User: What chemical problem does this site pose for a nanobody? The target is a DUF2007 domain-containing protein from Cyanophyceae.

Target: MTDADDVKRKIDVHEGLKNYVIRELQDNGIECEETDWYDRNGDILIVNIEDVPQARKIVQKLKQKFSK

Starting nanobody: QVQLVESGGGSVQAGGSLRLSCAASGKTSSINVVGWFRQAPGKEREGVAALDWSDGRPYYADSVKGRFTVSLDNAKNTVYLQMNSLKPEDTALYYCAASTTSYVFFYRASAYDYWGQGTQVTVSA

Co-folded model of the target and the binder:
Amino acid sequence: MTDADDVKRKIDVHEGLKNYVIRELQDNGIECEETDWYDRNGDILIVNIEDVPQARKIVQKLKQKFSK
Amino acid sequence: QVQLVESGGGSVQAGGSLRLSCAASGKTSSINVVGWFRQAPGKEREGVAALDWSDGRPYYADSVKGRFTVSLDNAKNTVYLQMNSLKPEDTALYYCAASTTSYVFFYRASAYDYWGQGTQVTVSA
């Protein structure tokens, strides 16, 4: 297991929200990598493990904003 | 040590289907992820699909969206790549690979430490 795996995690974002999520992550100083891959839960971004809680809050906020 | 053997390659017309198999043997309990990669002449090797070995959860590159399905037969230690709606652009040498060192970087060829020898897929117009 590499040191990178210890400090990185995937998050899923809906394809229609991906660019909004990336922008909001950038605005909050959260480093992310676009993978150009997806799974059943959406498009896959990679973030640092310490940023996962905030990144998930951003995803949830944007999901609520665009579902109303 | 893990050994991987691909099979199922061949020639089909555009719109056709093929199923590739990747039989894993050796220390298969050490596998974290199995991935499918492809390389066309004159192009860089690219990821196609990957699968978490523990639960069979699949991942796909955008380039194959809606057309390819990866699955695991635990009893046979075999991963399948079902390729539908094939296009001439899908023509390539297809490799399966296993990573025993990474879960997170399934989309990167550099994360994979065991590789098969490849099986050719040719899609004619």

Reply: The binder must cover greasy side chains while accommodating the charges around them. The target's Trp37 and Tyr38 lie in an acidic loop, beside strands carrying Ile44, Ile46, Lys8, Arg9 and Lys10, with Asp5 on a nearby helix. The nanobody meets this surface through CDR2, CDR3 and its framework, numbered sequentially along the chain. All structures and changes in binding here are computed, not measured.

User: What does Y107M+R108G do?

Reply: It is strongly disfavored by the calculation, and no reliable pose emerges. In the starting CDR3, Tyr107 hydrogen-bonds to target Glu33 and lies against Thr35, Trp37 and Ile46, while Arg108 forms a salt bridge with Glu33. Neither replacement can supply those polar interactions.

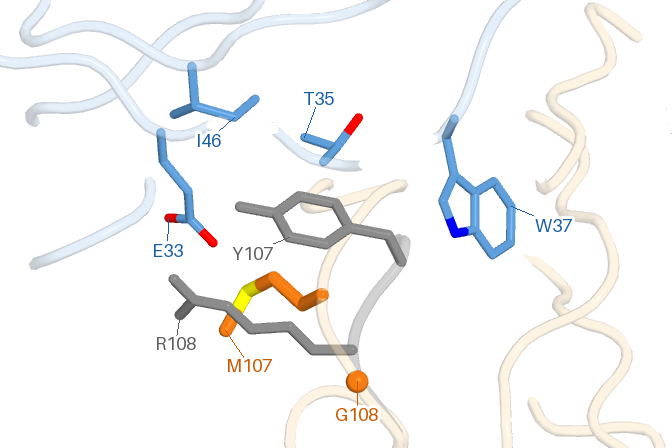
Y107M+R108G overlaid on the earlier pose near Glu33 and Trp37, with old side chains gray, new ones orange and target residues blue. Only one of the repeated predictions is pictured each time, with dashes for its possible hydrogen bonds; the discussion ignores those that don't recur across predictions.

User: And V104P+F106R, also in CDR3?

Reply: Computed binding drops sharply, leaving the pose uncertain. Val104 touches target Lys8 and Ile46 and hydrogen-bonds through its backbone to Asp5; Phe106 rests on target Trp37 and Ile44. Proline has no backbone NH, and arginine brings charge to a greasy patch, so either could be responsible.

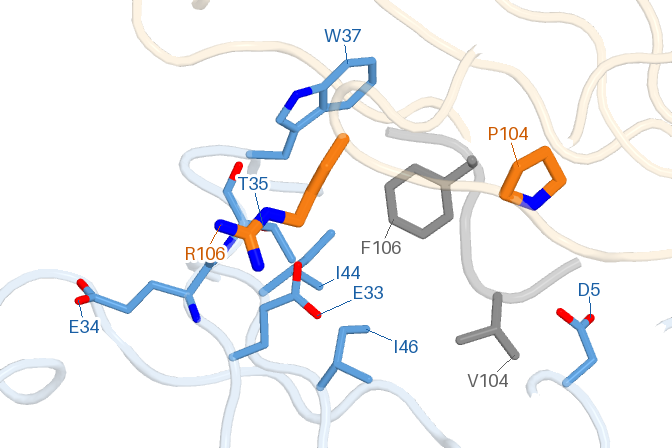
V104P+F106R overlaid on the earlier pose near target Asp5, Trp37 and Ile44.

User: What if the pair is F105N+F106R?

Reply: That variant is predicted to bind much more weakly, with no dependable placement. Phe105 normally covers target Ala4, Asp5 and Lys8. Making both rings polar probably removes too much of CDR3's hydrophobic surface.

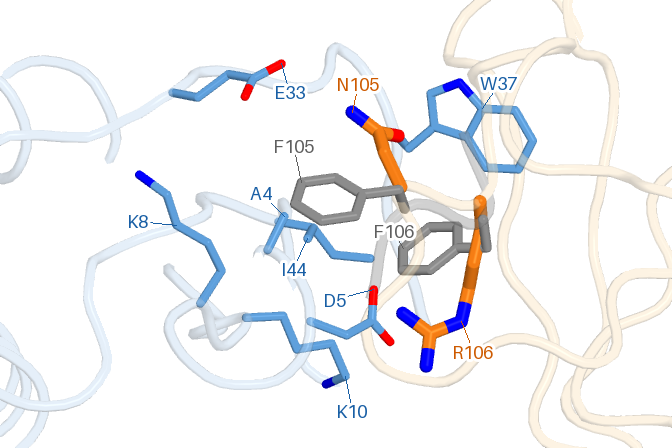
F105N+F106R overlaid on the earlier pose near target Ala4, Lys8 and Trp37.

User: How about the nonpolar pair F105I+F106P?

Reply: A far weaker binder is expected, again without a settled pose. Hydrophobicity alone seems insufficient: proline restricts the backbone and lacks Phe106's reach toward target Trp37 and Ile44, though isoleucine may contribute too.

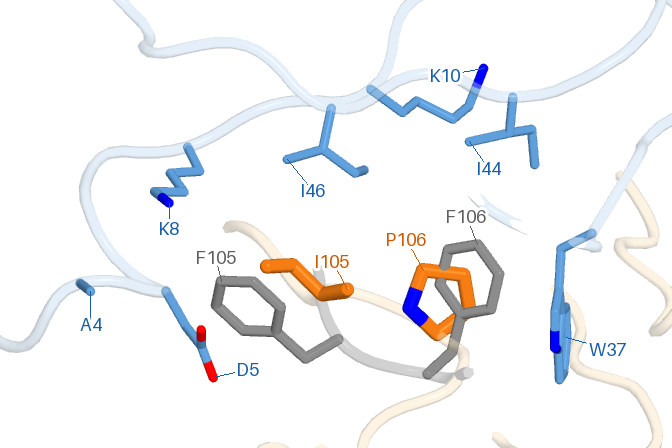
F105I+F106P near target Ala4, Trp37 and Ile44.

User: What happens with F106N+Y107W?

Reply: The calculation heavily disfavors it and finds no convincing pose. Asparagine gives up the ring against target Trp37, while tryptophan is bulkier than Tyr107 and lacks its hydroxyl for Glu33. A larger neighboring ring apparently cannot compensate.

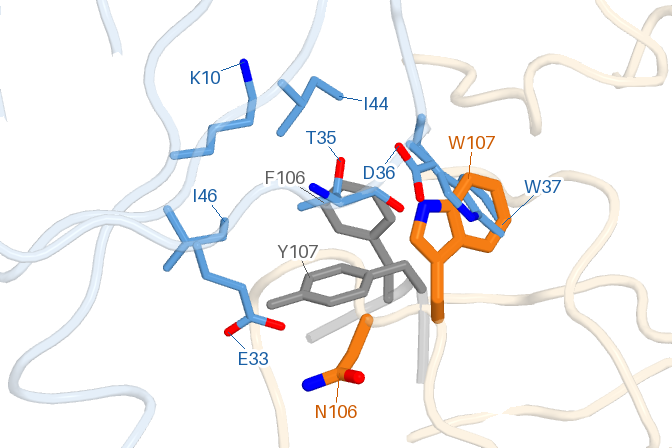
F106N+Y107W overlaid on the earlier pose near target Glu33, Trp37 and Ile44.

User: And Y59W+Y103N?

Reply: This is predicted to weaken binding greatly, and the pose is unresolved. Tyr59 in CDR2 sits among target Lys10, Trp37, Asp39 and Ile44, where tryptophan may be too large. Tyr103 in CDR3 bonds to target Asp5 through its backbone, which asparagine could also do in principle.

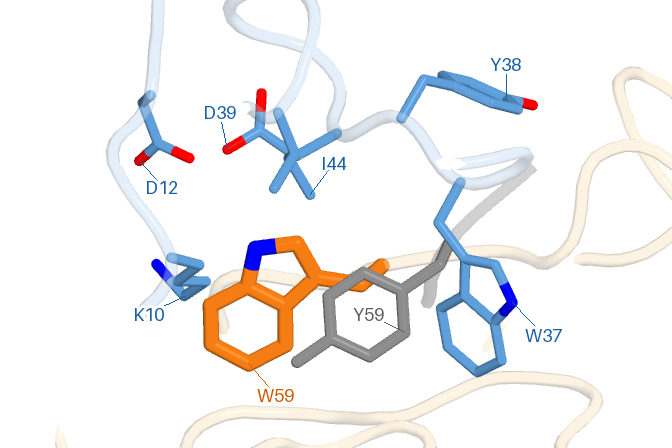
Y59W near target Lys10, Trp37, Asp39 and Ile44.

User: How does Y59N+V104D fare?

Reply: Computed binding falls steeply, with no trustworthy pose. Asparagine offers less packing surface than Tyr59, and Asp104 would put a negative charge beside target Asp5 and hydrophobic Ile46.

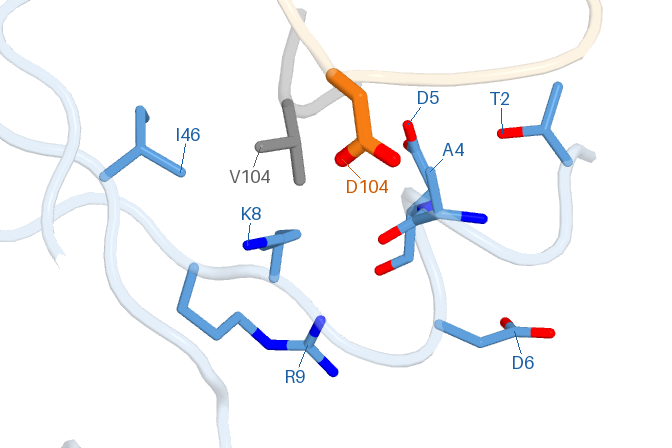
V104D overlaid on the earlier pose near target Asp5, Lys8 and Ile46.

User: What about Y59K+F106A?

Reply: It is expected to be a much weaker binder, and its position is uncertain. Both binder rings that share target Trp37 and Ile44 disappear. Lys59 could approach target Asp39, but might also be repelled by Lys10.

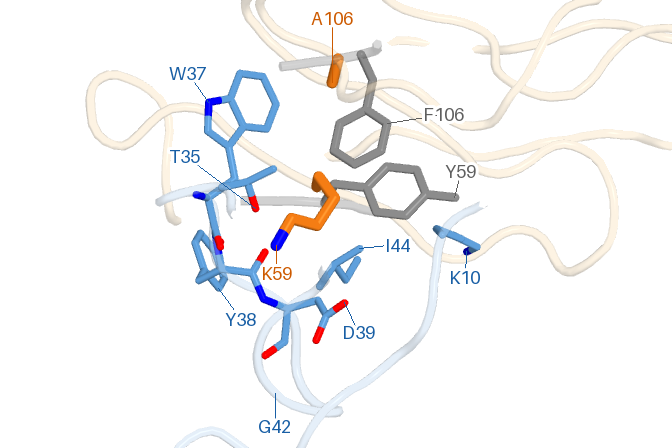
Y59K+F106A near target Lys10, Trp37, Asp39 and Ile44.

User: What comes of S102T+Y107R?

Reply: The pair is strongly disfavored by the calculation and yields no credible pose. Threonine retains the hydroxyl that Ser102 offers target Asp5, making Arg107 the likelier problem. It could pair with target Glu33, but may imitate tyrosine poorly against Trp37 and Ile46.

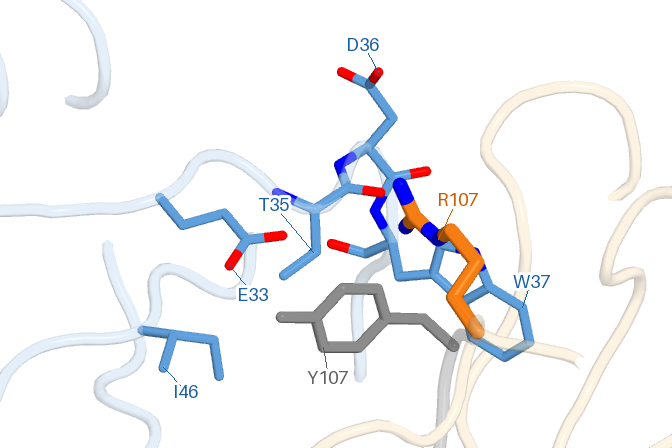
Y107R overlaid on the earlier pose near target Glu33, Trp37 and Ile46.

User: And T101R+V104Y in CDR3?

Reply: Much weaker binding is predicted. Position 101 only grazes the target either way. Tyr104 touches target Arg9 instead of valine's partners Asp5, Lys8 and Ile46. The binder's Ser102 and Tyr103 also lose their bonds to Asp5, and Phe105 leaves target Ala4, suggesting that the large ring displaces the loop.

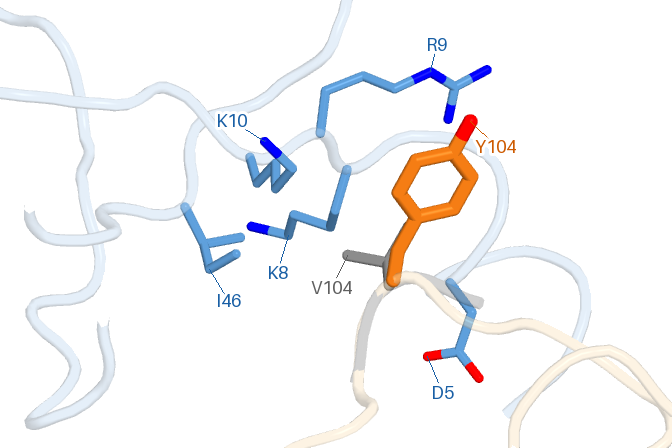
V104Y near target Asp5, Lys8, Arg9 and Ile46.

User: What does R57Y+Y103K do?

Reply: It is predicted to bind more tightly and replaces the start as the working design. Arg57 in CDR2 sits near the like-charged target Lys10. Tyr57 removes that repulsion, hydrogen-bonds to target Asp39 and Asn41, and rests against Asp39 and Arg40. Lys103 only brushes target Asp5, without tyrosine's backbone bond, while Val104 gains contact with target Arg9. Tyr57 is the plausible contributor, although the changes are not separated.

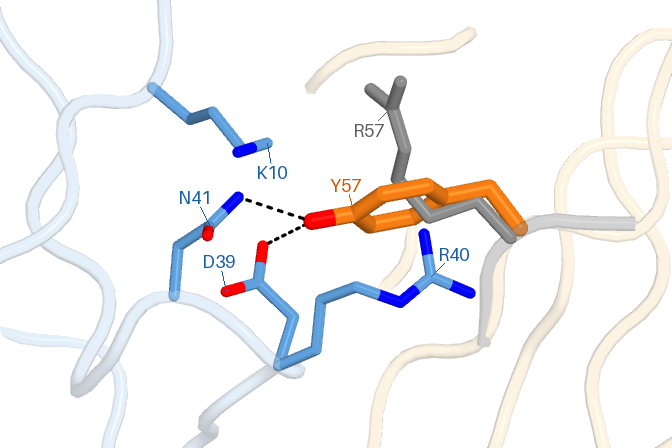
R57Y near target Lys10, Asp39, Arg40 and Asn41.

User: From there, what about Y57S+Y107T?

Reply: Computed binding goes down a long way. Ser57 makes no lasting target contact, and Thr107 keeps target Trp37 but loses Glu33, Thr35 and Ile46. Both retain a hydroxyl, so the ring's reach and surface probably matter.

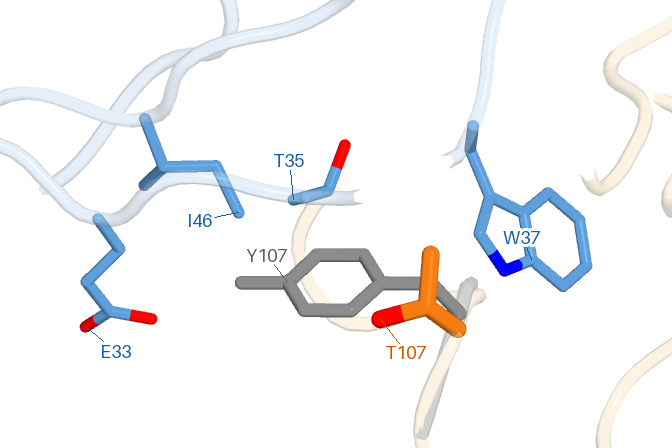
Y107T near target Glu33, Thr35, Trp37 and Ile46.

User: And Y57G+T101N?

Reply: A weaker binder is expected. Gly57 gives up the contacts with target Asp39, Arg40 and Asn41, and Val104 loses target Arg9. Asn101 stays as peripheral as threonine, which points toward the missing tyrosine.

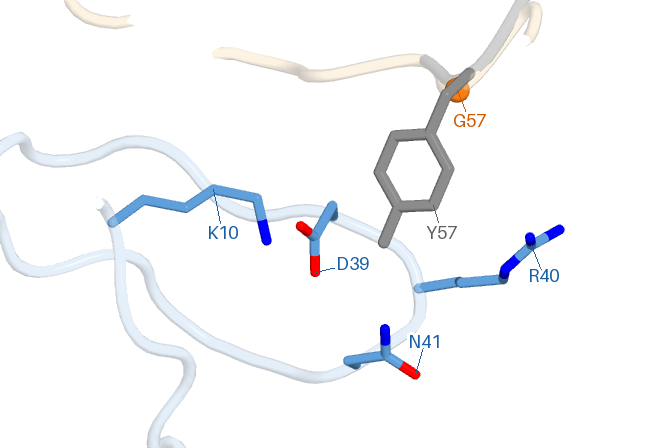
Y57G near target Asp39, Arg40 and Asn41.

User: How does T101N+F105I compare?

Reply: It is disfavored by the calculation. Asn101 has no persistent contact, and Ile105 meets target Asp6 instead of Ala4 and Lys8. CDR3 appears to slip: Val104 gains a backbone bond with Asp6 but stops packing on Asp5 and Lys8, and Ser102 loses its bond to Asp5.

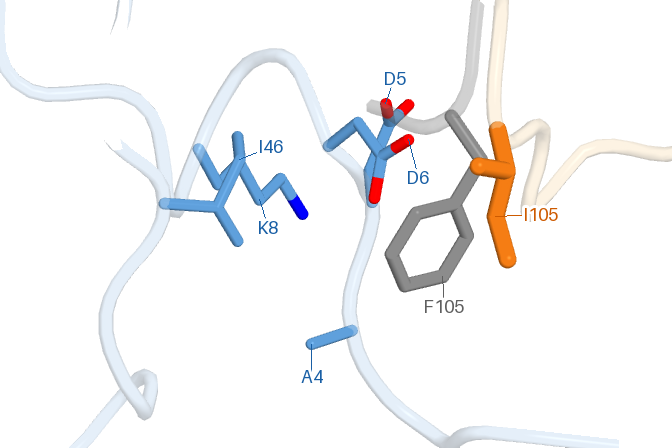
F105I near target Ala4, Asp6 and Lys8.

User: What about A50K+V104Q?

Reply: That is predicted to weaken binding considerably. Lys50 in CDR2 still touches target Trp37, as alanine does, but Phe106 loses that contact. Gln104 keeps only target Asp5, leaving Lys8, Arg9 and Ile46, and Phe105 shifts from target Ala4 and Lys8 to Lys10. Crowding by lysine and glutamine's polarity are both plausible causes.

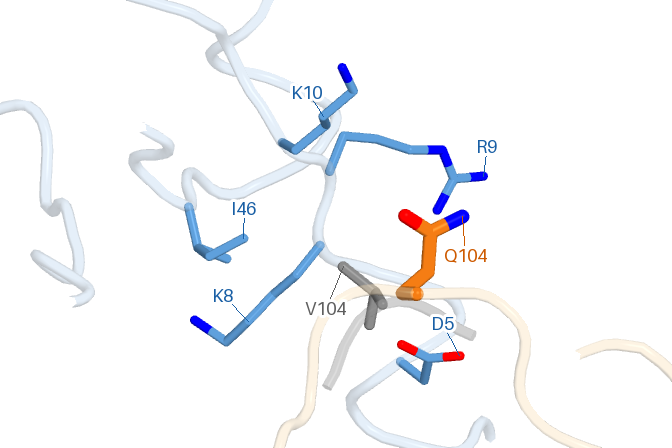
V104Q near target Asp5, Lys8, Arg9 and Ile46.

User: What happens with V104I+F105L?

Reply: Computed binding goes up, and this becomes the working design. Ile104 keeps valine's contacts with target Asp5, Lys8, Arg9 and Ile46, adds Ala4 and Lys10, and makes a backbone bond to Asp5. Leu105 retains Ala4 but releases Lys8. Isoleucine's extra carbon may fill the space along the target's lysine and arginine stems better, though the gain belongs to the pair.

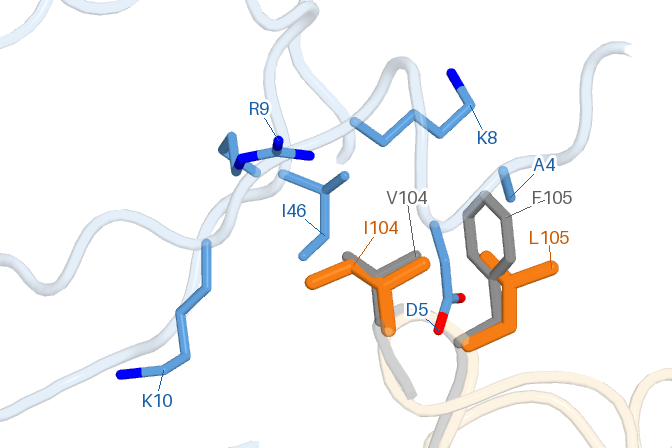
V104I+F105L near target Ala4, Asp5, Lys8, Lys10 and Ile46.

User: And Y57F+I104S?

Reply: It is predicted to bind far more weakly. Phe57 still lies against target Asp39 and Arg40, but without the hydroxyl it loses the bonds to Asp39 and Asn41. Ser104 hydrogen-bonds to target Asp5 and the Lys8 backbone, yet loses isoleucine's packing, and Tyr59 leaves target Ile44. The new bonds apparently cannot offset these combined losses.

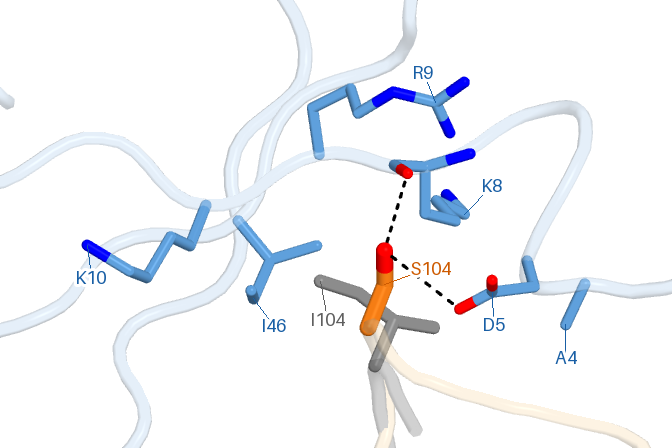
I104S near target Asp5, Lys8 and Ile46.

User: Which design comes out best, and what does this target want?

Reply: The best carries R57Y+Y103K+V104I+F105L. It has a confidently modelled interface and is expected to be a much stronger binder than the start.

Final nanobody: QVQLVESGGGSVQAGGSLRLSCAASGKTSSINVVGWFRQAPGKEREGVAALDWSDGYPYYADSVKGRFTVSLDNAKNTVYLQMNSLKPEDTALYYCAASTTSKILFYRASAYDYWGQGTQVTVSA

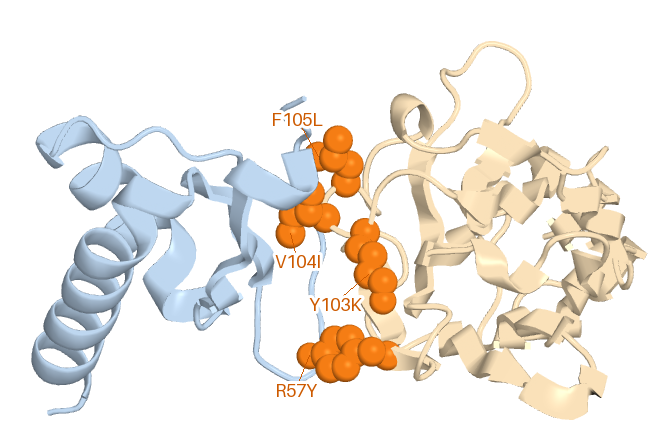
The final complex, with the target pale blue, the binder pale orange and side chains that differ from the start as orange spheres.

Every trial pairs changes, so individual preferences are inferences. The predictions favor an aromatic core of binder Tyr59, Phe106 and Tyr107 around target Trp37, Ile44 and Ile46, with small Ala50 alongside. They favor a medium, branched hydrophobe at 104, best seen with isoleucine beside Leu105, and a tyrosine at 57 whose hydroxyl reaches target Asp39 and Asn41.

Polar contacts frame that core. Binder Ser102 and the backbones of Lys103 and Ile104 hold target Asp5, while Tyr107 and Arg108 hold Glu33. The framework, untested here, pairs Asp62 with target Lys18 and Lys65 with Glu15, and makes backbone bonds to Asp36 and Tyr38.

The predictions argue against replacing the core rings, shortening 57 or placing a positive charge there near target Lys10, and putting proline, a polar side chain or a bulky ring at 104.